The binder, a nanobody, covered a largely hydrophobic patch on a DUF5615 family PIN-like protein from Candidatus Pacearchaeota archaeon. Most of this surface lay on helices, with neighbouring loops adding nonpolar side chains and exposed backbone. All structures and effects on binding described here were predicted by computation, and none was measured.

Target sequence: MLPSNIPKLLCDANIPYKLSNLLKKQGFDIIEPPSFAKDSEVAELSNSENRVILTFDRHFGNINLFPPEKYSGIVFIRIMPPLINSVFLSLTNLFNSVKSSEFKGKLFILSLAGFRVFPKSGR

Starting nanobody sequence: QVQLVESGGGLVQVGGSLRLSCVVSGSLFSLGMVGWYRQAPGKRREMVADIKLTGKINYAGSVKGRFTISRDNAKKTSYLQMNNVKPEDTGVYYCRLSVFDDYWGQGTQVTVSS

Predicted starting complex, target first:
């Protein structure tokens, strides 16, 4: 089967430790940025290691502040309430639906109903 | 509300093959790690094989090359293919699903005879 269909991850500081540990337990390759890392350092770490950023921070959903093309992928989690089980299930659905190679340069906005992608790609 | 039901156990001759199945009820099957454990009489339960949500597979050294774990998310089923079985493979085999909590089956007996 396709274990390479799951991207490597970089958790923003706002991701609960309980969620990041659950992902690690399930076999995800996930790291956290250093404490007090600047946005530029998070971008550098994401790109140098080809990691998709997971974040609850709504400003990562602002394409003017965080242009998706500068990153190896951004998943902005917009799930209310942000129950760990709900977020985990939505993330696994996302990773089952999207190939790891299709995250680069894109912003995914994740909700309970599914996800939206920016920029929208013709192909 | 998650139930795991193992099947396929029984008597098998040394060097033979046996395929165990674990059918999982409920929606959680595709969301977690699936594993097989075994317990021989007088021994502790031990991991035999697991397959992580990401597809990473681990085997106990004693079964590597002889056993193959797989999962079929559409059928909510995990399989353990046991080839070239040995007397030390005798025991009760348990299926495990690990998502938020651990869920265990009741086990299926495998007996390897000479």
């Amino acid at each position: 089967m396709l274990p390479s269909n799951i991207p490597k991850l970089l958790c923003d500081a706002n991701i609960p430790y309980k969620l990041s540990n659950l992902l690690k337990k399930q076999g995800f390759d996930i790291i956290e940025p250093p404490s007090f890392a600047k946005d530029s350092e998070v971008a550098e770490l994401s790109n140098s290691e080809n990691r998709v950023i997971l974040t609850f921070d709504r400003h990562f959903g602002n394409i003017n502040l965080f242009p998706p093309e500068k990153y190896s992928g951004i998943v902005f989690i917009r799930i209310m309430p942000p129950l760990i089980n709900s977020v985990f299930l939505s993330l696994t659905n996302l990773f089952n639906s999207v190939k790891s190679s299709e995250f680069k340069g894109k912003l995914f906005i994740l909700s309970l109903a599914g996800f939206r992608v920016f920029p929208k790609s013709g192909r | 509300q998650v139930q795991l039901v193992e099947s396929g156990g029984g008597l098998v001759q040394v060097g033979g093959s046996l395929r165990l199945s674990c059918v999982v009820s409920g929606s959680l099957f595709s969301l977690g790690m699936v594993g097989w454990y075994r317990q021989a009489p007088g021994k502790r339960r031990e991991m035999v094989a697991d397959i992580k949500l990401t597809g990473k597979i681990n085997y106990a050294g004693s079964v590597k090359g002889r056993f193959t774990i797989s999962r079929d998310n559409a059928k909510k089923t995990s399989y353990l293919q046991m080839n070239n079985v040995k007397p030390e493979d005798t025991g009760v085999y348990y299926c495990r699903l690990s998502v938020f909590d651990d869920y265990w089956g009741q086990g299926t007996q495998v007996t390897v005879s000479s």

Residues are numbered sequentially along each chain, without an antibody numbering scheme. The target's helices contributed L22, K25, Q26, N85, F88, L89, T92, F95 and N96, and its loops contributed I6, G27 and F28. Each candidate was made from the best design so far, called the working design, and compared with it.

## Candidate 1: positions 30 and 33

Two swaps were made in the binder's CDR1 loop, S to I at position 30 and M to K at position 33. S30 had no stable contact with the target, while the backbone of M33 hydrogen-bonded to target Q26. The pair was predicted to be deleterious. No reliable binding pose emerged, so neither swap could be singled out, and the starting design was kept.

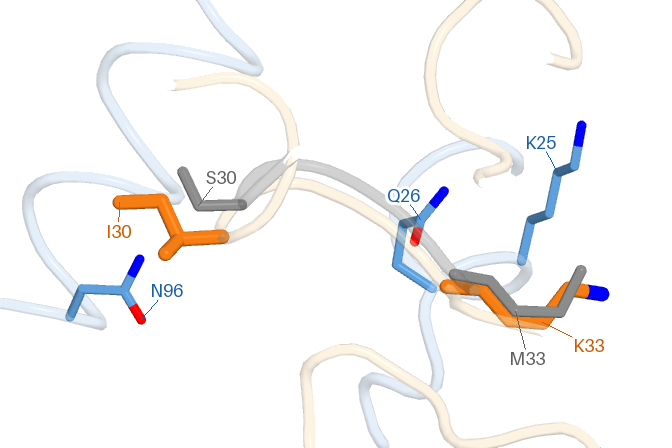
S to I at position 30 and M to K at position 33 are shown near target K25, Q26 and N96, with old side chains gray, new ones orange and target residues blue. The close-ups each come from a single predicted structure, whose polar contacts are dashed; only those that persist from model to model count as bonds in the text.

## Candidate 2: position 52

The swap of K to S at position 52, in CDR2, removed a lysine that rested against target G27. This candidate was expected to be a weaker binder and was dropped. It could not be placed on the target with confidence. Serine may have been too short to cover the glycine as lysine's hydrocarbon stem had.

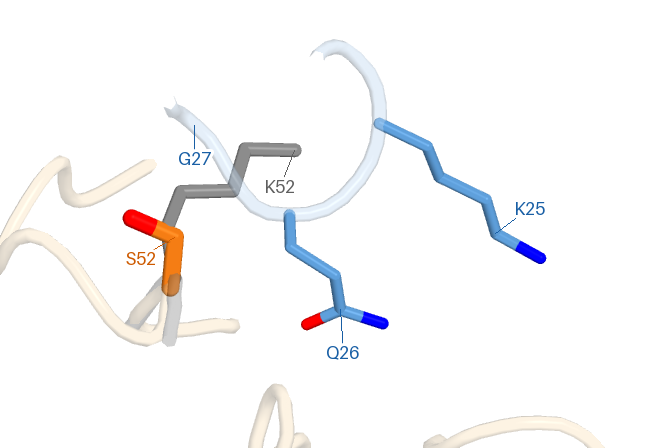
K to S at position 52 is shown with target K25, Q26 and G27.

## Candidate 3: position 31

In CDR1, L to S at position 31 replaced a leucine that lay against target L89. The swap was predicted to be strongly beneficial and entered the working design. Serine only grazed target Q26, F88, L89 and T92, so the gain probably came from relief of crowding rather than from a new interaction.

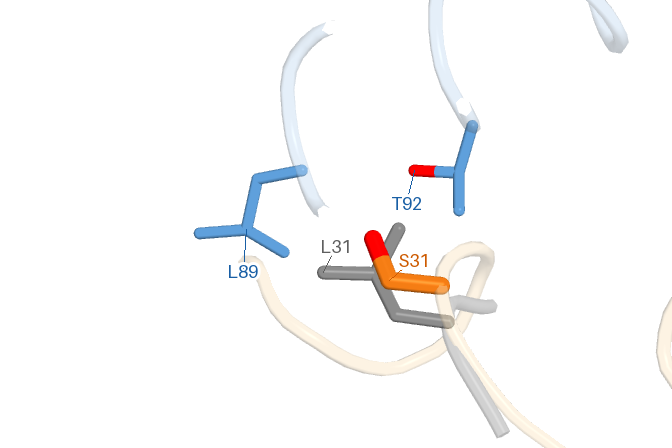
L to S at position 31 is shown with target L89 and T92.

## Candidate 4: positions 31 and 33

S to L at position 31 was combined with M to K at position 33. The serine had lightly touched target Q26, F88, L89 and T92, and the methionine's backbone had bonded to Q26. A much weaker binder was expected, and both swaps were discarded. No dependable pose was found. Renewed bulk at position 31 and a charge near target K25 were both plausible causes.

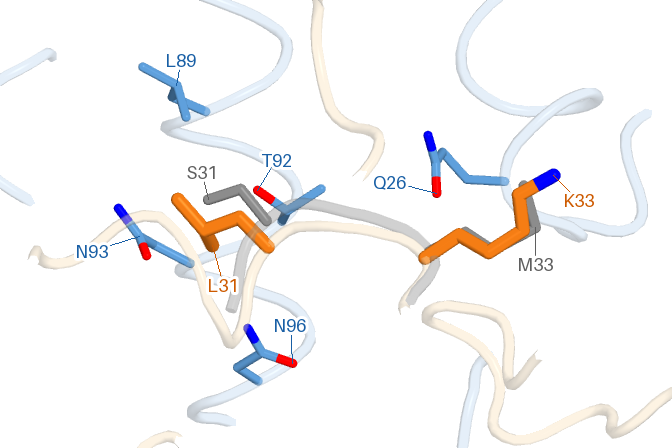
S to L at position 31 and M to K at position 33 are shown with target Q26, L89, T92, N93 and N96.

## Candidate 5: positions 33 and 100

This candidate carried M to L at position 33 and, in CDR3, F to Y at position 100. M33 had bonded to target Q26 through its backbone, and F100 had sat against target L22, N85, F88 and L89. Together the swaps were predicted to be beneficial, and both were carried forward.

L33 kept the backbone bond. Y100 stayed against target L22, N85 and L89, while binder V99 took over the contact with F88. The CDR3 loop may have settled more comfortably, although the two swaps' contributions could not be separated.

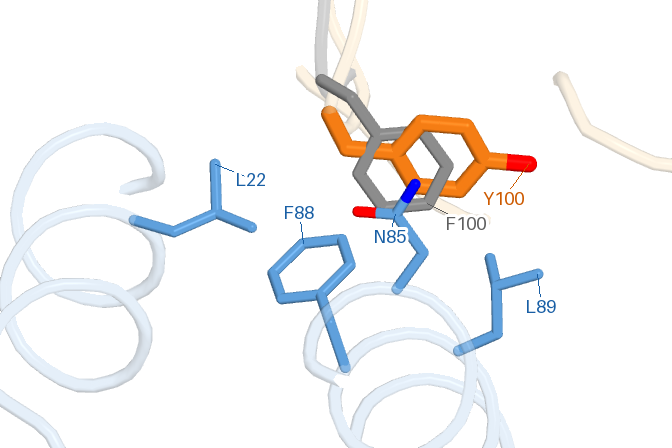
F to Y at position 100 is shown with target L22, N85, F88 and L89.

## Candidate 6: position 31

S to L at position 31 was next made alone, replacing a serine that brushed target F88, L89 and T92. The reversal was predicted to be strongly deleterious, so serine stayed. Leucine regained its contact with target L89, but binder L28 lost its own contact with that residue. This suggested that a large side chain here kept another part of CDR1 off the helix.

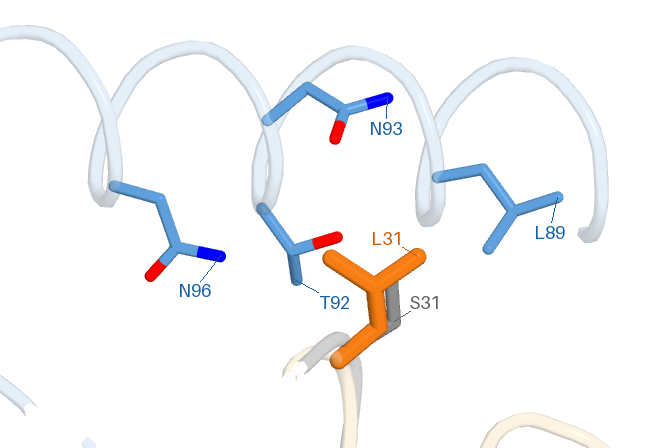
S to L at position 31 is shown with target L89, T92, N93 and N96.

## Candidate 7: position 32

G to E at position 32 altered a CDR1 glycine in faint contact with target Q26. The result was expected to be a much weaker binder and was set aside. Its placement on the target was uncertain. There may have been no room for a charged side chain, or the loop may have needed glycine's backbone flexibility.

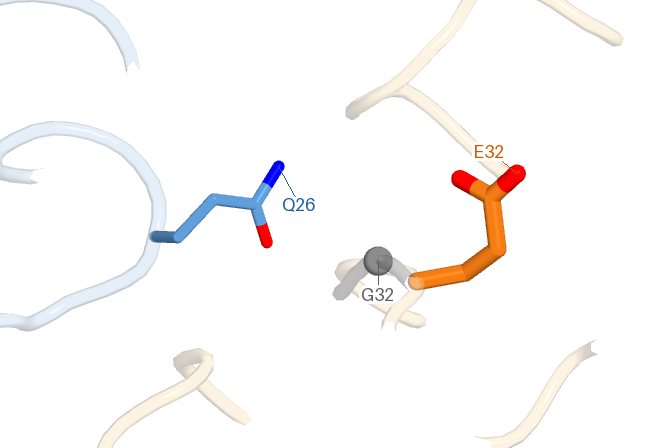
G to E at position 32 is shown near target Q26, with the variant laid onto the earlier design's pose.

## Candidate 8: position 99

V to N at position 99 replaced a CDR3 valine that leaned on target F88 and made a backbone hydrogen bond to Q26. The swap was predicted to be neutral, and the working design kept valine. Asparagine made only glancing contact with target L22, K25, Q26 and F88. New contacts of binder L33 with target K25, and of binder Y100 with target F88, may have offset the loss.

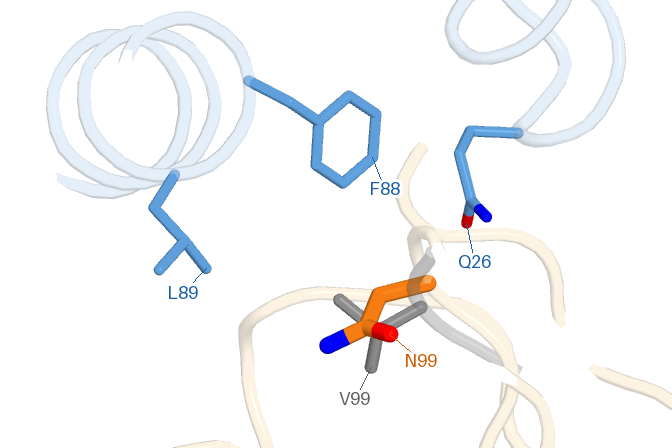
V to N at position 99 is shown with target Q26, F88 and L89.

## Candidate 9: position 52

K to N at position 52 shortened a side chain that now lay across target Q26 and G27. A weaker binder was expected, and lysine was retained. Asparagine reached Q26 but not G27, and binder T54 lost contact with target F28. A new hydrogen bond from binder S31 to target T92 apparently did not compensate. As with serine, a short polar residue seemed to cover the target's loop poorly.

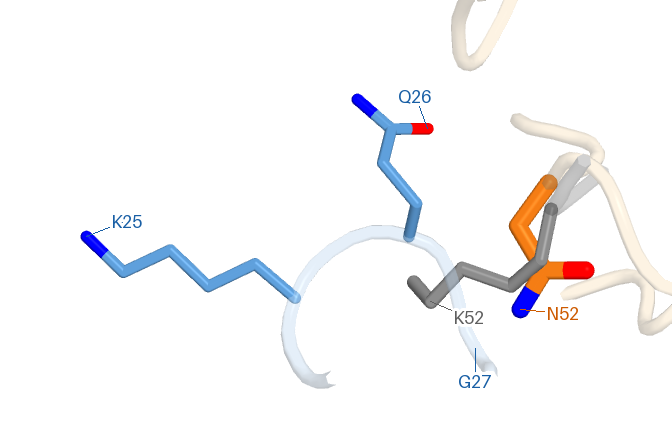
K to N at position 52 is shown with target K25, Q26 and G27.

## Candidate 10: positions 52 and 53

K to H at position 52 was paired with L to Y at position 53. The lysine had covered target Q26 and G27. The leucine had shared a backbone-to-backbone hydrogen bond with target Q26 and nestled against Q26, F28 and T92. Predicted to be strongly deleterious, the pair was dropped. Without a trustworthy pose, the contacts could not show which swap was responsible.

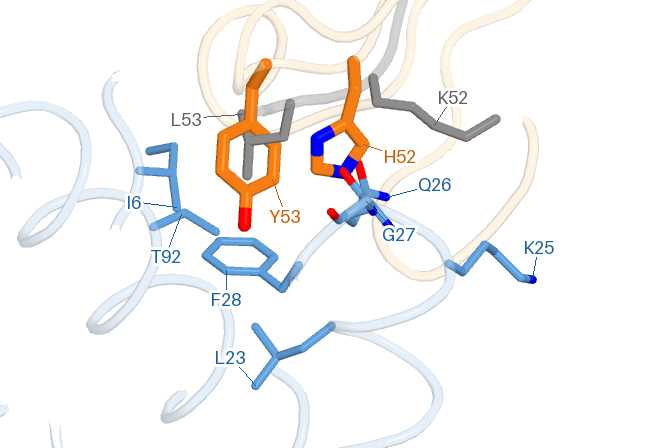
K to H at position 52 and L to Y at position 53 are laid onto the earlier design's pose, near target residues including Q26, G27, F28 and T92.

## Candidate 11: positions 31 and 52

S to I at position 31 came with K to Y at position 52. The serine had skimmed target F88, L89 and T92, and the lysine had rested on target Q26 and G27. This candidate was expected to be a much weaker binder and was not kept. It gave no reliable pose. Crowding at position 31 would fit the leucine results, but the tyrosine may also have contributed.

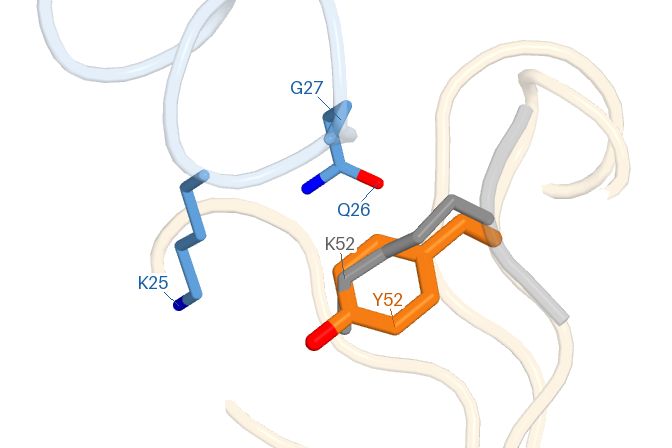
K to Y at position 52 is shown with target K25, Q26 and G27.

## Candidate 12: position 53

L to F at position 53 enlarged the residue that touched target Q26, F28 and T92 and bonded to the Q26 backbone. The candidate was expected to be a stronger binder and became the working design.

Phenylalanine kept those contacts, extended to target F95 and N96, and made a further hydrogen bond to Q26 through its backbone. Binder T54 also gained a hydrogen bond to the backbone of target G27. The ring probably filled a hydrophobic recess that leucine had only partly occupied, seating CDR2 more closely.

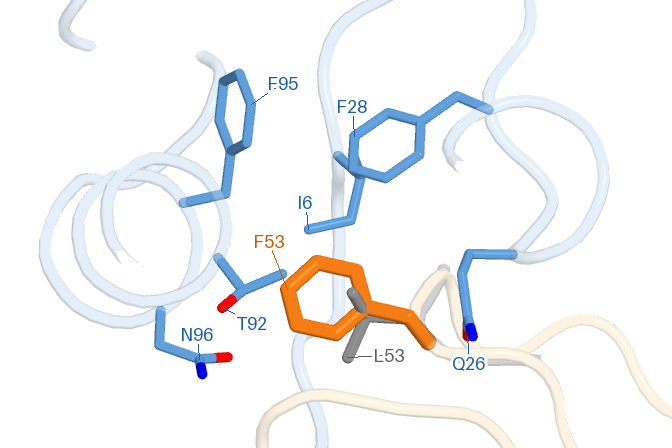
L to F at position 53 is shown with target I6, Q26, F28, T92, F95 and N96.

## Candidate 13: position 54

T to F at position 54 replaced a threonine that fitted against target I6, G27 and F28 and hydrogen-bonded to the backbones of Q26 and G27. The swap was predicted to be strongly deleterious and was rejected.

Phenylalanine touched target I6, Q26 and G27 but made none of those bonds. Binder K52 also lost contact with G27, and binder F53 and V99 each lost a backbone bond to Q26. A bulky ring with no hydroxyl appeared to disturb the interface well beyond its own position.

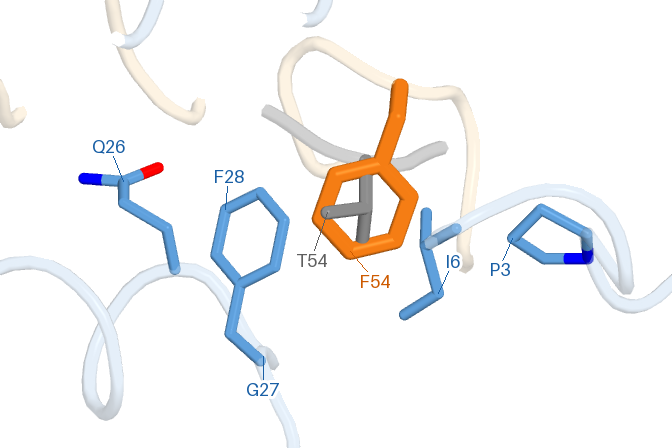
T to F at position 54 is shown with target P3, I6, Q26, G27 and F28, with the old binder laid onto the new pose.

## Candidate 14: position 54

T to H at position 54 put a polar ring in place of the same threonine, which had engaged target I6 and Q26 through F28. A much weaker binder was expected, and threonine stayed.

Histidine touched target I6 and bonded to the Q26 backbone, yet binder K52, F53 and V99 suffered the same losses as with phenylalanine. Added contacts of binder L33 with target K25 and binder Y100 with target L22 did not make up the difference. Polarity alone seemed insufficient without threonine's compact shape.

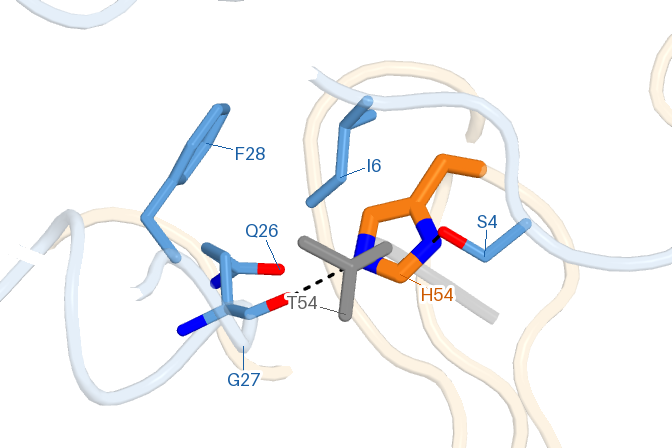
T to H at position 54 is shown with target S4, I6, Q26, G27 and F28.

## Candidate 15: positions 31 and 100

S to L at position 31 and Y to F at position 100 restored two starting residues. The serine had grazed target F88, L89 and T92, and the tyrosine had lain against target N85 and L89. The combination was predicted to be strongly deleterious and was discarded.

F100 added contacts with target L22 and F88, while L31 only brushed target F88, L89, T92 and N96. Binder L28 again lost target L89, and binder V99 lost its bond to target Q26. Leucine was the likelier cause, given its effect alone in candidate 6.

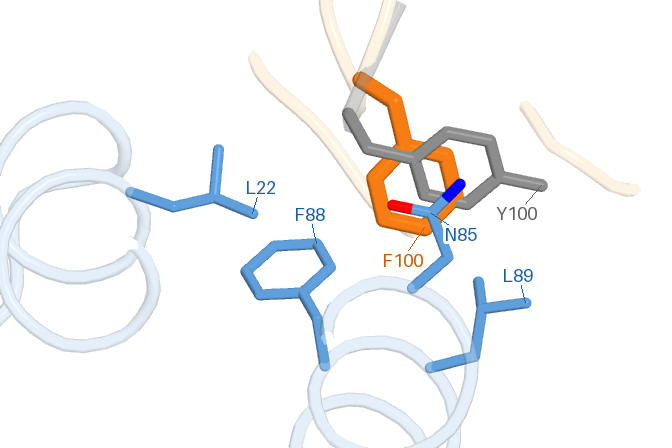
Y to F at position 100 is shown with target L22, N85, F88 and L89.

## Candidate 16: position 99

V to M at position 99 lengthened the residue that met target F88 and bonded through its backbone to Q26. It was predicted to be deleterious, and valine remained. Methionine still touched F88, now joined by binder Y100, but the hydrogen bond was gone. Asparagine had lost that bond with no predicted penalty, so the contacts did not fully explain this result.

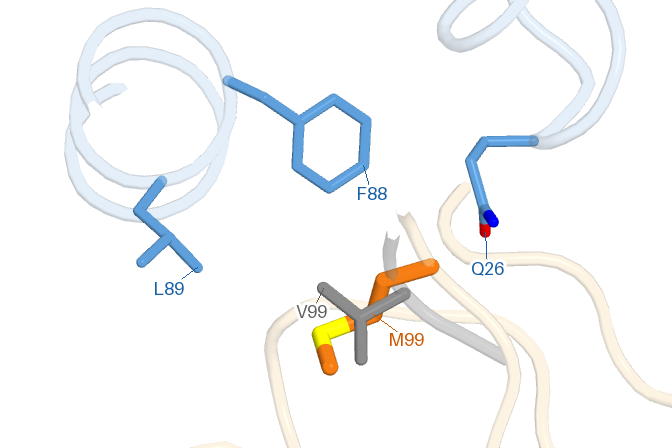
V to M at position 99 is shown with target Q26, F88 and L89.

## Candidate 17: positions 53 and 54

F to V at position 53 was combined with T to H at position 54. Both old residues had bonded to target Q26, with F53 also reaching target F28, T92, F95 and N96, and T54 meeting target I6, G27 and F28. The candidate was expected to be a much weaker binder and was dropped. No convincing pose was obtained. Histidine had already been unfavorable alone, and valine probably left the recess underfilled.

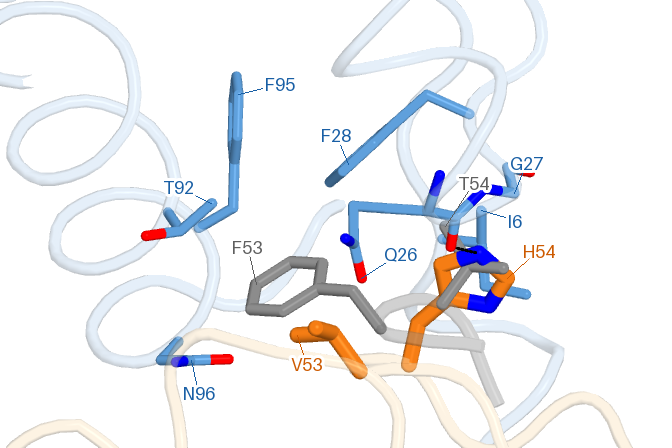
F to V at position 53 and T to H at position 54 are shown with target I6, Q26, G27, F28, T92, F95 and N96.

## Candidate 18: positions 31 and 53

S to T at position 31 accompanied F to L at position 53. The serine had lightly touched target F88, L89 and T92, and the phenylalanine had spanned target Q26, F28, T92, F95 and N96. The pair was predicted to be strongly deleterious, leaving the working design unchanged.

T31 pressed against target L89, L53 fell short of target F95 and N96, and binder T54 lost its bond to target G27. Undoing the gain from phenylalanine likely explained part of the decline, and threonine's extra methyl group may have added crowding.

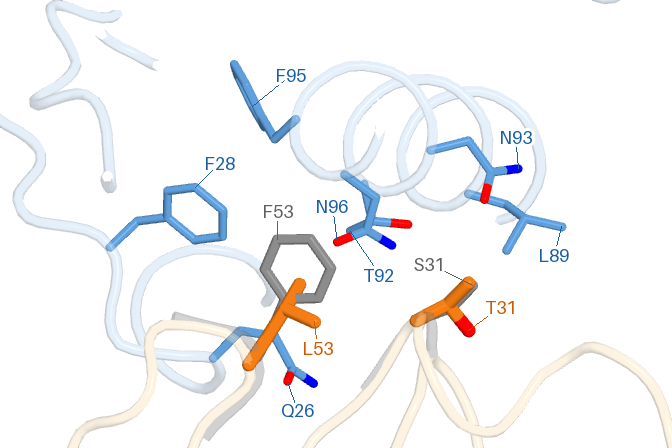
S to T at position 31 and F to L at position 53 are shown with target Q26, F28, L89, T92, N93, F95 and N96.

## The final design

The best design overall was candidate 12, which was expected to be a much stronger binder than the starting nanobody and had a confidently modelled interface. It carried L to S at position 31, M to L at position 33, L to F at position 53 and F to Y at position 100.

Final sequence: QVQLVESGGGLVQVGGSLRLSCVVSGSLFSSGLVGWYRQAPGKRREMVADIKFTGKINYAGSVKGRFTISRDNAKKTSYLQMNNVKPEDTGVYYCRLSVYDDYWGQGTQVTVSS

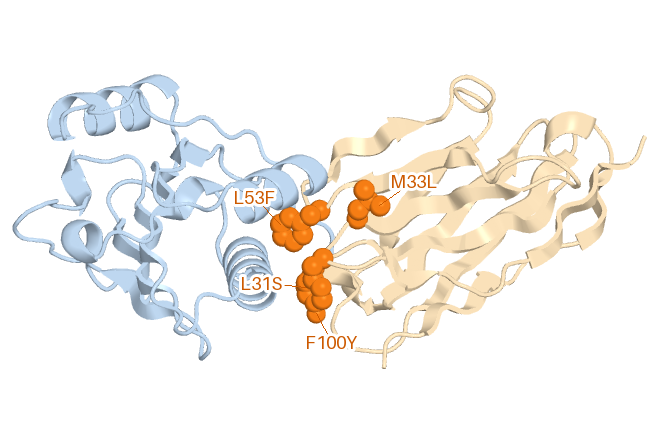
The whole final complex is shown with the target pale blue, the binder pale orange and the side chains that differ from the start as orange spheres.

## What the predictions favored

The predictions favored a binder that surrounded target Q26 with backbone hydrogen bonds, here from binder positions 33, 53, 54, 98 and 99. In CDR2, they preferred a long lysine at position 52 over target K25 to G27, a phenylalanine at position 53 reaching from target F28 to F95, and a compact threonine at position 54 bonding to the target's backbone.

In CDR1, they favored a small serine at position 31 and glycine at position 32, with binder L28 resting on target L89 and the backbone of binder S30 bonding to target N96. Binder L33 and Y100 were favored as a pair, the tyrosine covering target N85 and L89. Binder V99 covered target F88, although asparagine was tolerated in its place.

The predictions argued against leucine at position 31, glutamate at 32, short polar residues at 52, rings at 54 and methionine at 99. Lysine at 33 and tyrosine or valine at 53 were also suspect, but were tried only alongside other swaps. Added hydrophobic bulk was predicted to help where the target appeared to have room for it and the hydrogen bonds to its Q26 stayed intact.